User: The target is isoleucine-tRNA ligase from Eubacteriales, possibly a single domain of it, and the binder is a nanobody.

Target sequence: MVLGPEDVLVSTGKADGFVAATDNDTIVVLDTKLTPELIDEGFVRELISKVQTMRKEAGFEVSDHIALSYDGSAKIEEIFSRFGDEILSETLGETLTKGAVGYTKDWDVNKESVTLGVEKR

Starting nanobody: QVQLQESGGGLVQPGGSLRLSCAASGDISNIYSSGWYRQSPGKQRELVATITRGGVPIHVYSVKGRFTISRENAKNAWYLQMNSLKPEDTGVYYCHAYISRESESWGQGTQVTVSS

What is the site like?

Advisor: It combines a helical face, including target E77, S81, R82 and D85, with a neighbouring strand bearing L96, T97 and K98. Numbering runs sequentially along each chain, with no antibody scheme. All structures and binding effects here are computed, and none is measured.

User: With the starting nanobody as the running best, what does T52→D in CDR2 do?

Advisor: It is predicted to bind far worse. Binder T52 hydrogen-bonds to target D85, whereas the mutant has no reliable placement. Two neighbouring carboxylates probably repel each other.

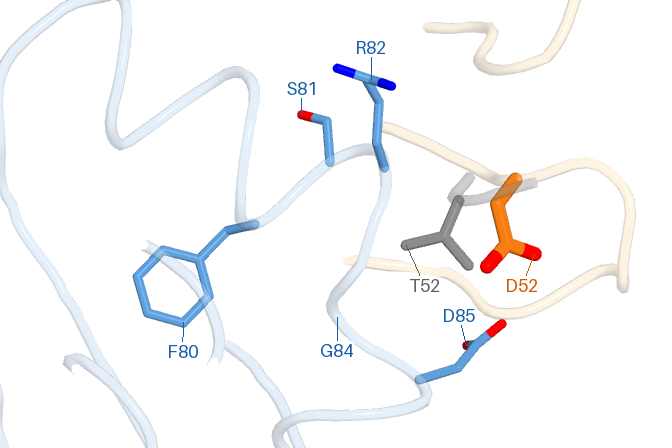
T52→D overlaid on the earlier pose near target S81, R82 and D85, with the old side chain gray, the new one orange and target residues blue. Here and below, any dashes link polar atoms that lie close in one sampled model; some don't hold up in repeat predictions, and the text doesn't count them.

User: What about Y32→L in CDR1?

Advisor: This mutant underperforms badly in silico. Binder Y32 rests against target R82, and with leucine no convincing complex forms. An aromatic face suits arginine's flat, charged end, which leucine may be unable to match.

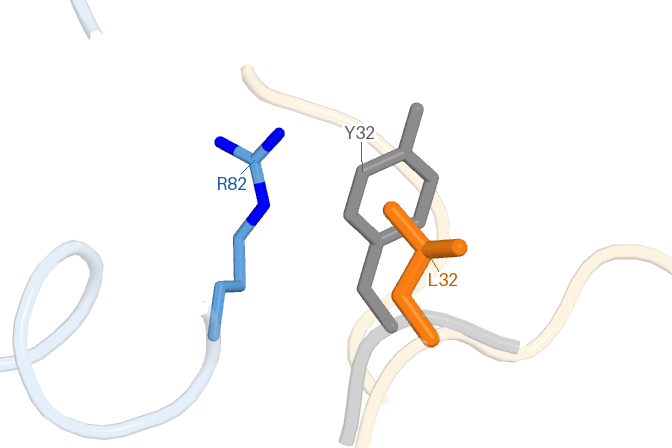
Y32→L overlaid on the earlier pose beside target R82.

User: And T52→K, P57→Y and Y98→V together?

Advisor: They are predicted to destabilize the complex severely, leaving its arrangement uncertain. Beforehand, binder T52 bonds to target D85, binder P57 grazes target L96, and binder Y98 in CDR3 lies against target E78. Lysine could complement D85 in charge yet be too long, but no single edit can be blamed.

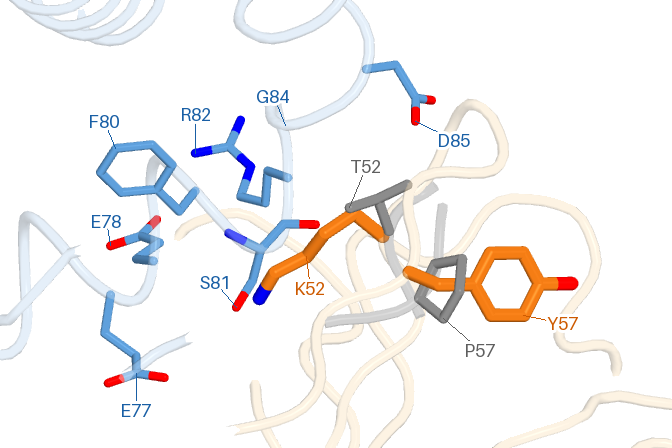
T52→K and P57→Y overlaid on the earlier pose near target E77, S81 and D85.

User: How do I31→L, T52→A and I58→L fare together?

Advisor: The mutant outperforms the running best in silico and takes its place. Binder L58 keeps isoleucine's contacts with target Y70 and L96 and adds F80, T97 and K98. Binder A52 sits against target D85 without the hydrogen bond, while position 31 has no lasting contact either way.

Nearby, binder H59 gains a backbone hydrogen bond to target L96, and binder L47 loses touch with target K98. A snugger fit along the strand may explain the gain, though the edits share the credit.

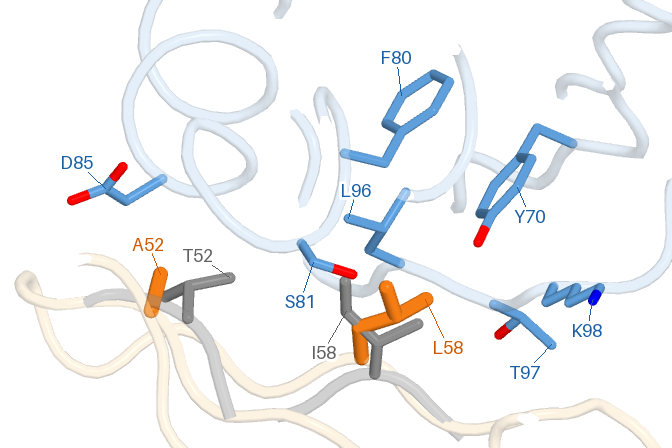
I58→L and T52→A with target Y70, F80, D85, L96 and K98.

User: What happens with Y98→F?

Advisor: Predicted binding diminishes sharply. Binder Y98 now lies against target E78 and R82, but the mutant has no dependable binding mode. Only the hydroxyl is removed, so it probably matters between these charged residues, although no specific hydrogen bond is evident.

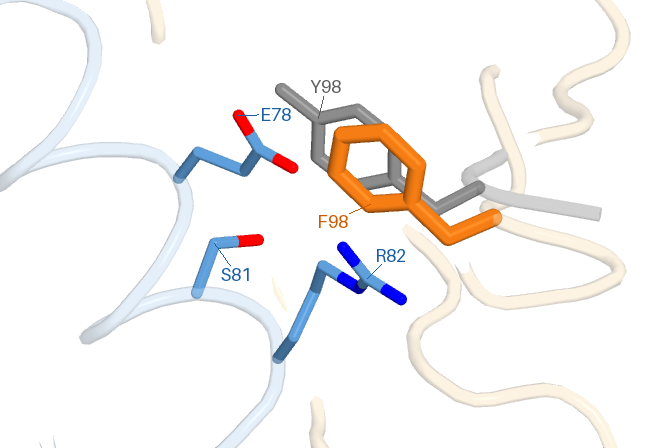
Y98→F with target E78, S81 and R82.

User: And G54→F in CDR2?

Advisor: It is predicted to bind much worse. The backbone of binder G54 hydrogen-bonds to target D85, and the mutant finds no clear position. A bulky ring may crowd the loop or disfavor a turn that glycine permits.

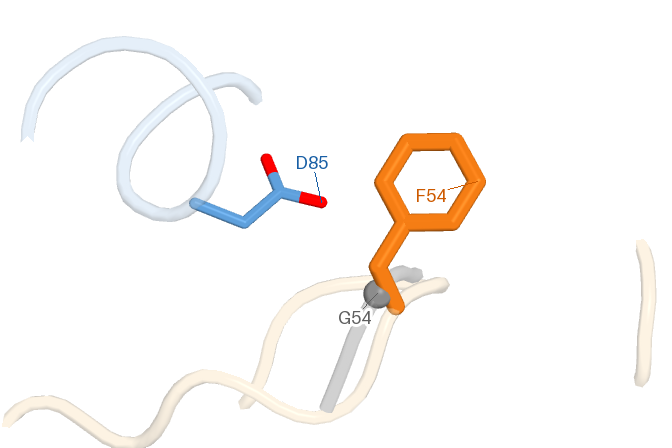
G54→F overlaid on the earlier pose beside target D85.

User: What does Y32→S do?

Advisor: In silico it underperforms by a wide margin, with no settled complex. Serine retains a hydroxyl but lacks the ring that covers target R82, suggesting that polarity alone is insufficient.

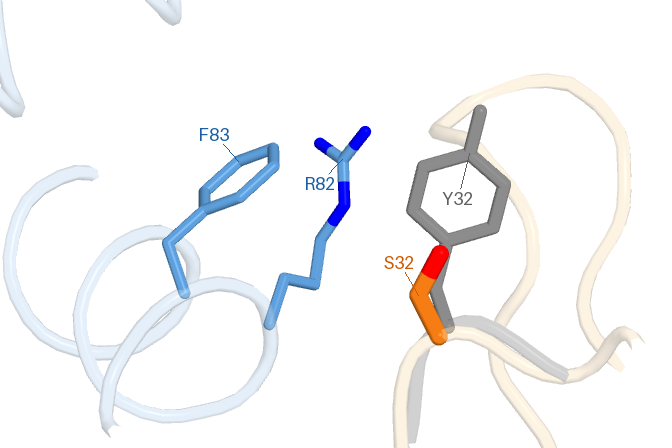
Y32→S overlaid on the earlier pose near target R82 and F83.

User: How about N30→R in CDR1?

Advisor: This edit is predicted to boost binding and joins the running best. Neither residue touches the target consistently, so contacts do not explain the gain. Long-range attraction to the acidic target is one possibility.

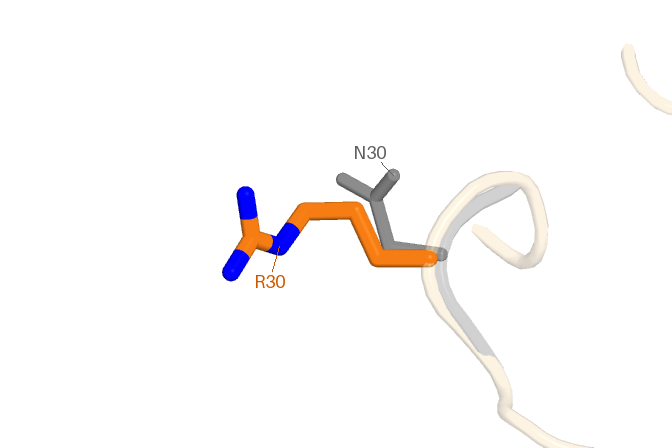
N30→R, with no target residue close enough to draw.

User: What about L58→F?

Advisor: It is predicted to destabilize the complex greatly. Binder L58 nestles against target Y70, F80 and L96, whereas the phenylalanine mutant cannot be placed with confidence. Both side chains are hydrophobic, so the rigid ring is probably too large or awkwardly shaped.

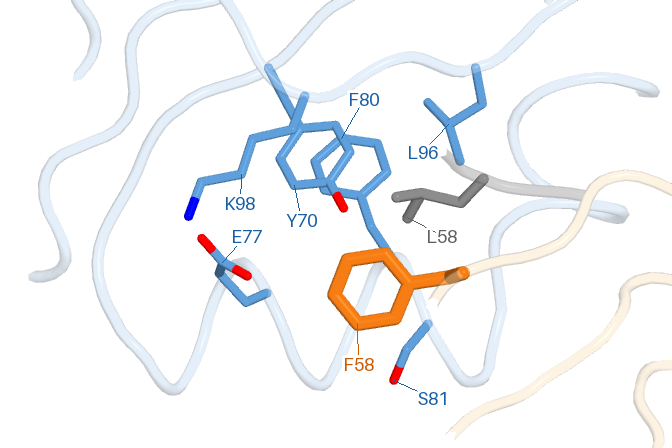
L58→F with target Y70, F80, L96 and K98.

User: And P57→T in CDR2?

Advisor: The mutant is predicted to bind better and becomes the running best. Both residues only brush target L96, so the contacts offer no explanation. Threonine might let the backbone settle more comfortably beside binder L58.

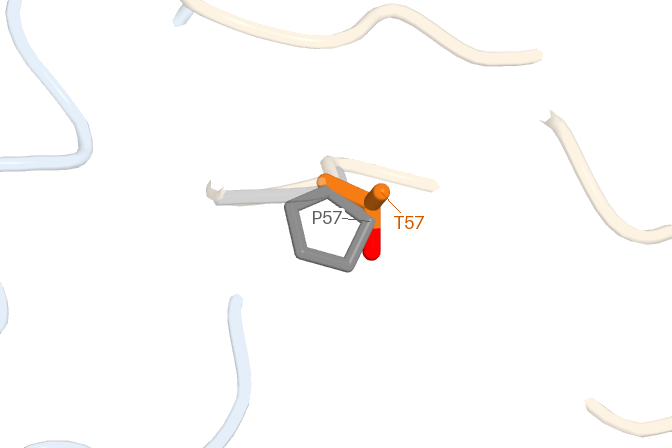
P57→T, with no target residue within drawing range.

User: What follows from L58→S?

Advisor: Predicted binding falls steeply. Binder L58 fills the space by target Y70, F80 and L96 through K98, and serine leaves the docking unresolved. A small polar group presumably cannot cover this largely hydrophobic patch.

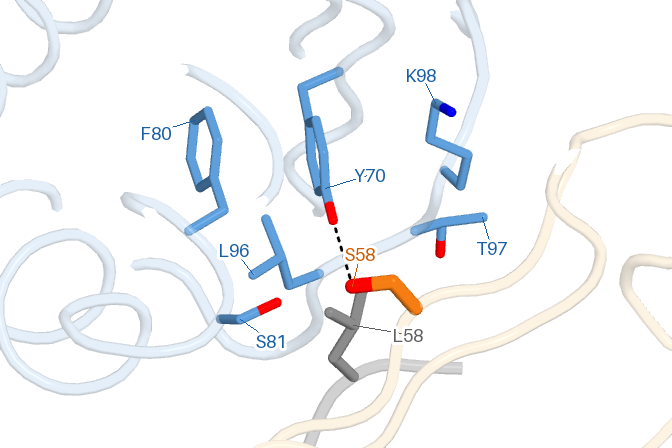
L58→S with target Y70, F80, L96, T97 and K98.

User: How does A52→D do?

Advisor: It heavily underperforms the running best in silico. Binder A52 lightly touches target S81, R82 and D85, while aspartate again yields no credible complex. Charge repulsion from D85 would fit both results.

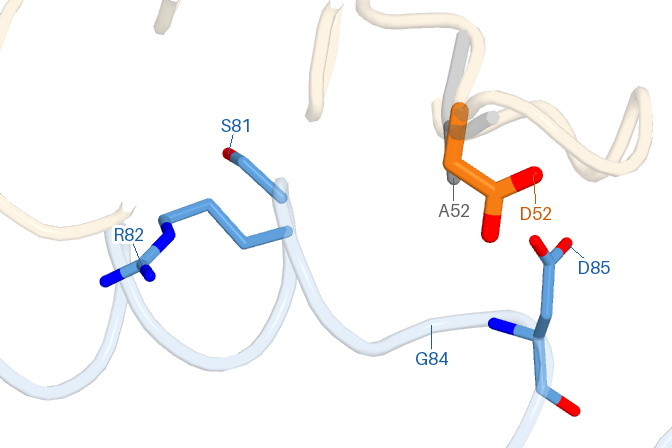
A52→D overlaid on the earlier pose near target S81, R82 and D85.

User: And R53→Y in CDR2?

Advisor: The edit is predicted to diminish binding markedly. Binder R53 only skims target D85. The mutant docks differently, with Y53 against target I39, F43, K75 and E112 and hydrogen-bonded to E112. New contacts in another pose need not mean progress, and arginine's charge may help favor the original one.

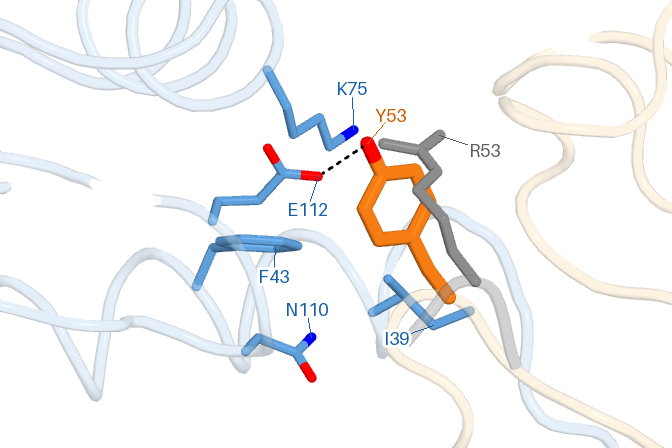
R53→Y, with the old binder overlaid on the new pose, near target I39, F43, K75 and E112.

User: What does T57→G do?

Advisor: It is predicted to bind far worse, with no well-defined pose. Binder T57 hardly meets target L96, so lost contact explains little. Glycine may loosen a segment that both proline and threonine keep ordered.

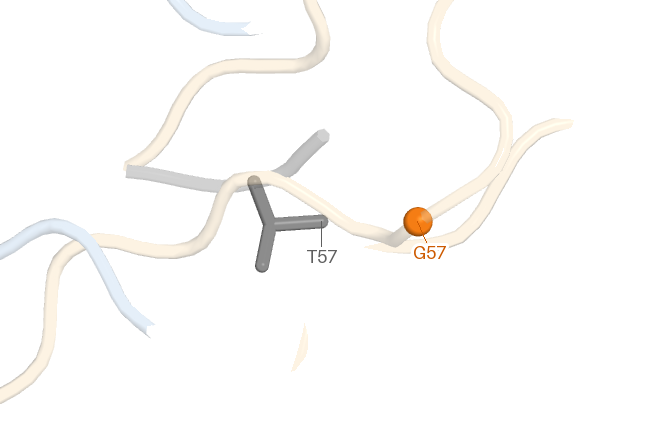
T57→G overlaid on the earlier pose, with no target residue near enough to draw.

User: What about V56→L, T57→M and L58→S together?

Advisor: The trio is predicted to destabilize the complex drastically, and no trustworthy arrangement emerges. Beforehand, binder V56 lies against target G84, D85 and L88, binder T57 grazes target L96, and binder L58 fills the hydrophobic patch. L58→S causes a large predicted loss alone, so the other edits cannot be judged.

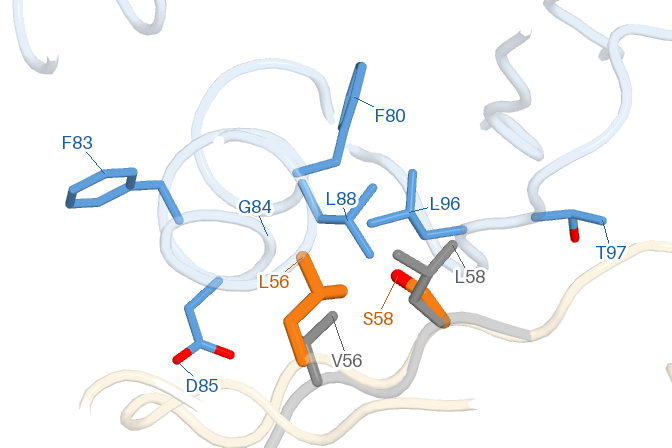
V56→L and L58→S overlaid on the earlier pose near target F80, D85, L88 and L96.

User: And S33→A, R53→S and G54→A together?

Advisor: This mutant underperforms severely in silico and lacks a firm placement. In the running best, binder S33 in CDR1 meets target S81 and R82, while binder R53 skims target D85 and binder G54 bonds to it. Losing a hydroxyl, a charge or glycine's flexibility could each contribute.

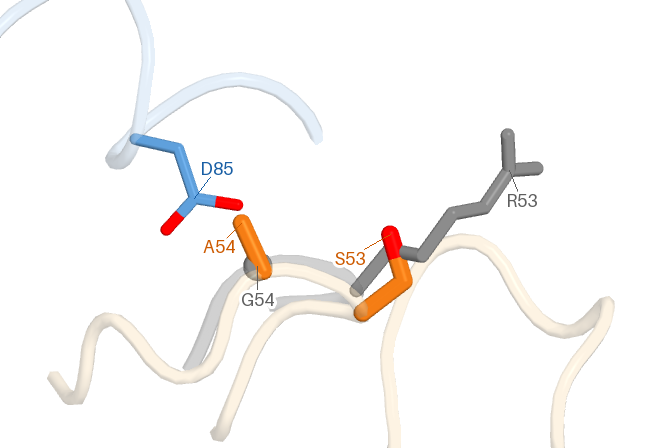
R53→S and G54→A overlaid on the earlier pose beside target D85.

User: How does V56→S in CDR2 fare?

Advisor: Predicted binding is about the same, and the running best keeps valine. Binder S56 preserves the backbone hydrogen bond to target D85 and gives up contact with G84 and L88, but adds hydrogen bonds to D85's side chain and backbone. The polar gains seem to offset the lost packing.

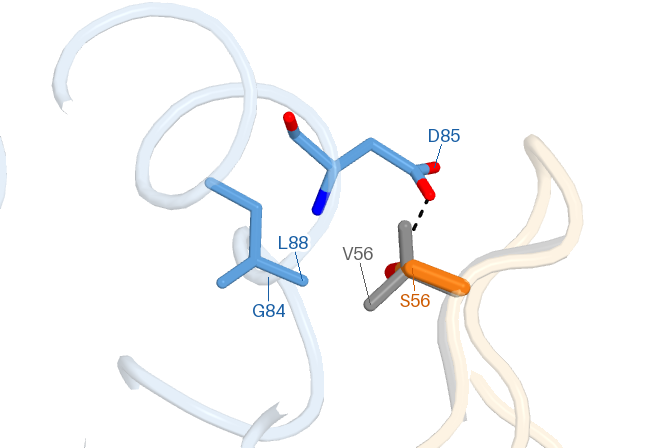
V56→S with target G84, D85 and L88.

User: What about Y32→I?

Advisor: It is predicted to bind much worse, with the docking left in doubt. Like leucine and serine, isoleucine offers target R82 no aromatic face, which strengthens the inference that the ring matters.

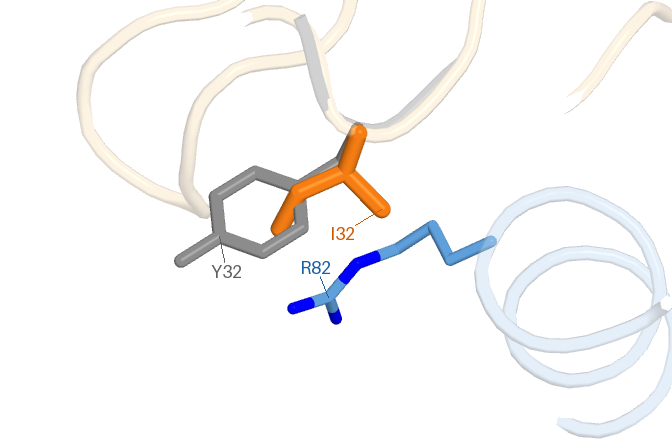
Y32→I overlaid on the earlier pose beside target R82.

User: And T50→A in CDR2?

Advisor: A large drop in binding is predicted. Binder T50 presses against target S81, and the mutant has no reliable pose. Alanine may leave a gap against the helix or remove support for the loop.

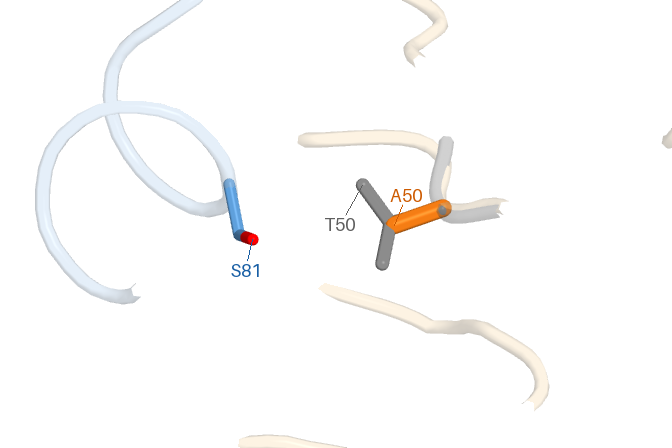
T50→A overlaid on the earlier pose beside target S81.

User: Which design is best overall?

Advisor: The one carrying N30→R, I31→L, T52→A, P57→T and I58→L. It far outperforms the start in silico, and its interface is predicted with confidence.

Final nanobody: QVQLQESGGGLVQPGGSLRLSCAASGDISRLYSSGWYRQSPGKQRELVATIARGGVTLHVYSVKGRFTISRENAKNAWYLQMNSLKPEDTGVYYCHAYISRESESWGQGTQVTVSS

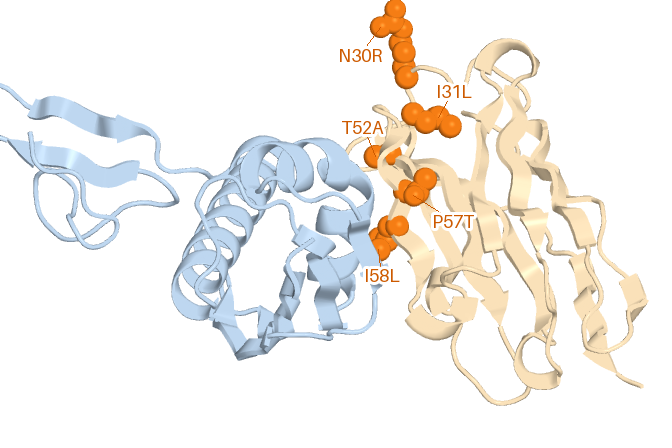
The whole final complex, with the target pale blue, the binder pale orange and side chains that differ from the start as orange spheres.

User: What does this target want from a binder?

Advisor: Along the strand, the predictions favor a medium-sized aliphatic residue at binder position 58, with leucine fitting against target Y70, F80 and L96. Beside it, binder H59 and Y61 pair with the target backbone at L96 and K98.

Along the helices, they favor tyrosines at binder positions 32 and 98 around target R82, and threonine at binder 50 against target S81. Binder R101 forms salt bridges with target E37 and D40, though no edit tests it.

Near target D85, the preferred binder residues are a small uncharged one at 52, arginine at 53, glycine at 54, and valine or serine at 56. Arginine at binder 30 and threonine at 57 are also favored despite little or no contact.

In the binder, the predictions argue against aspartate at 52, losing the ring at 32 or the hydroxyl at 98, trimming 50 to alanine, tyrosine at 53, bulk at 54, glycine at 57, and phenylalanine or serine at 58.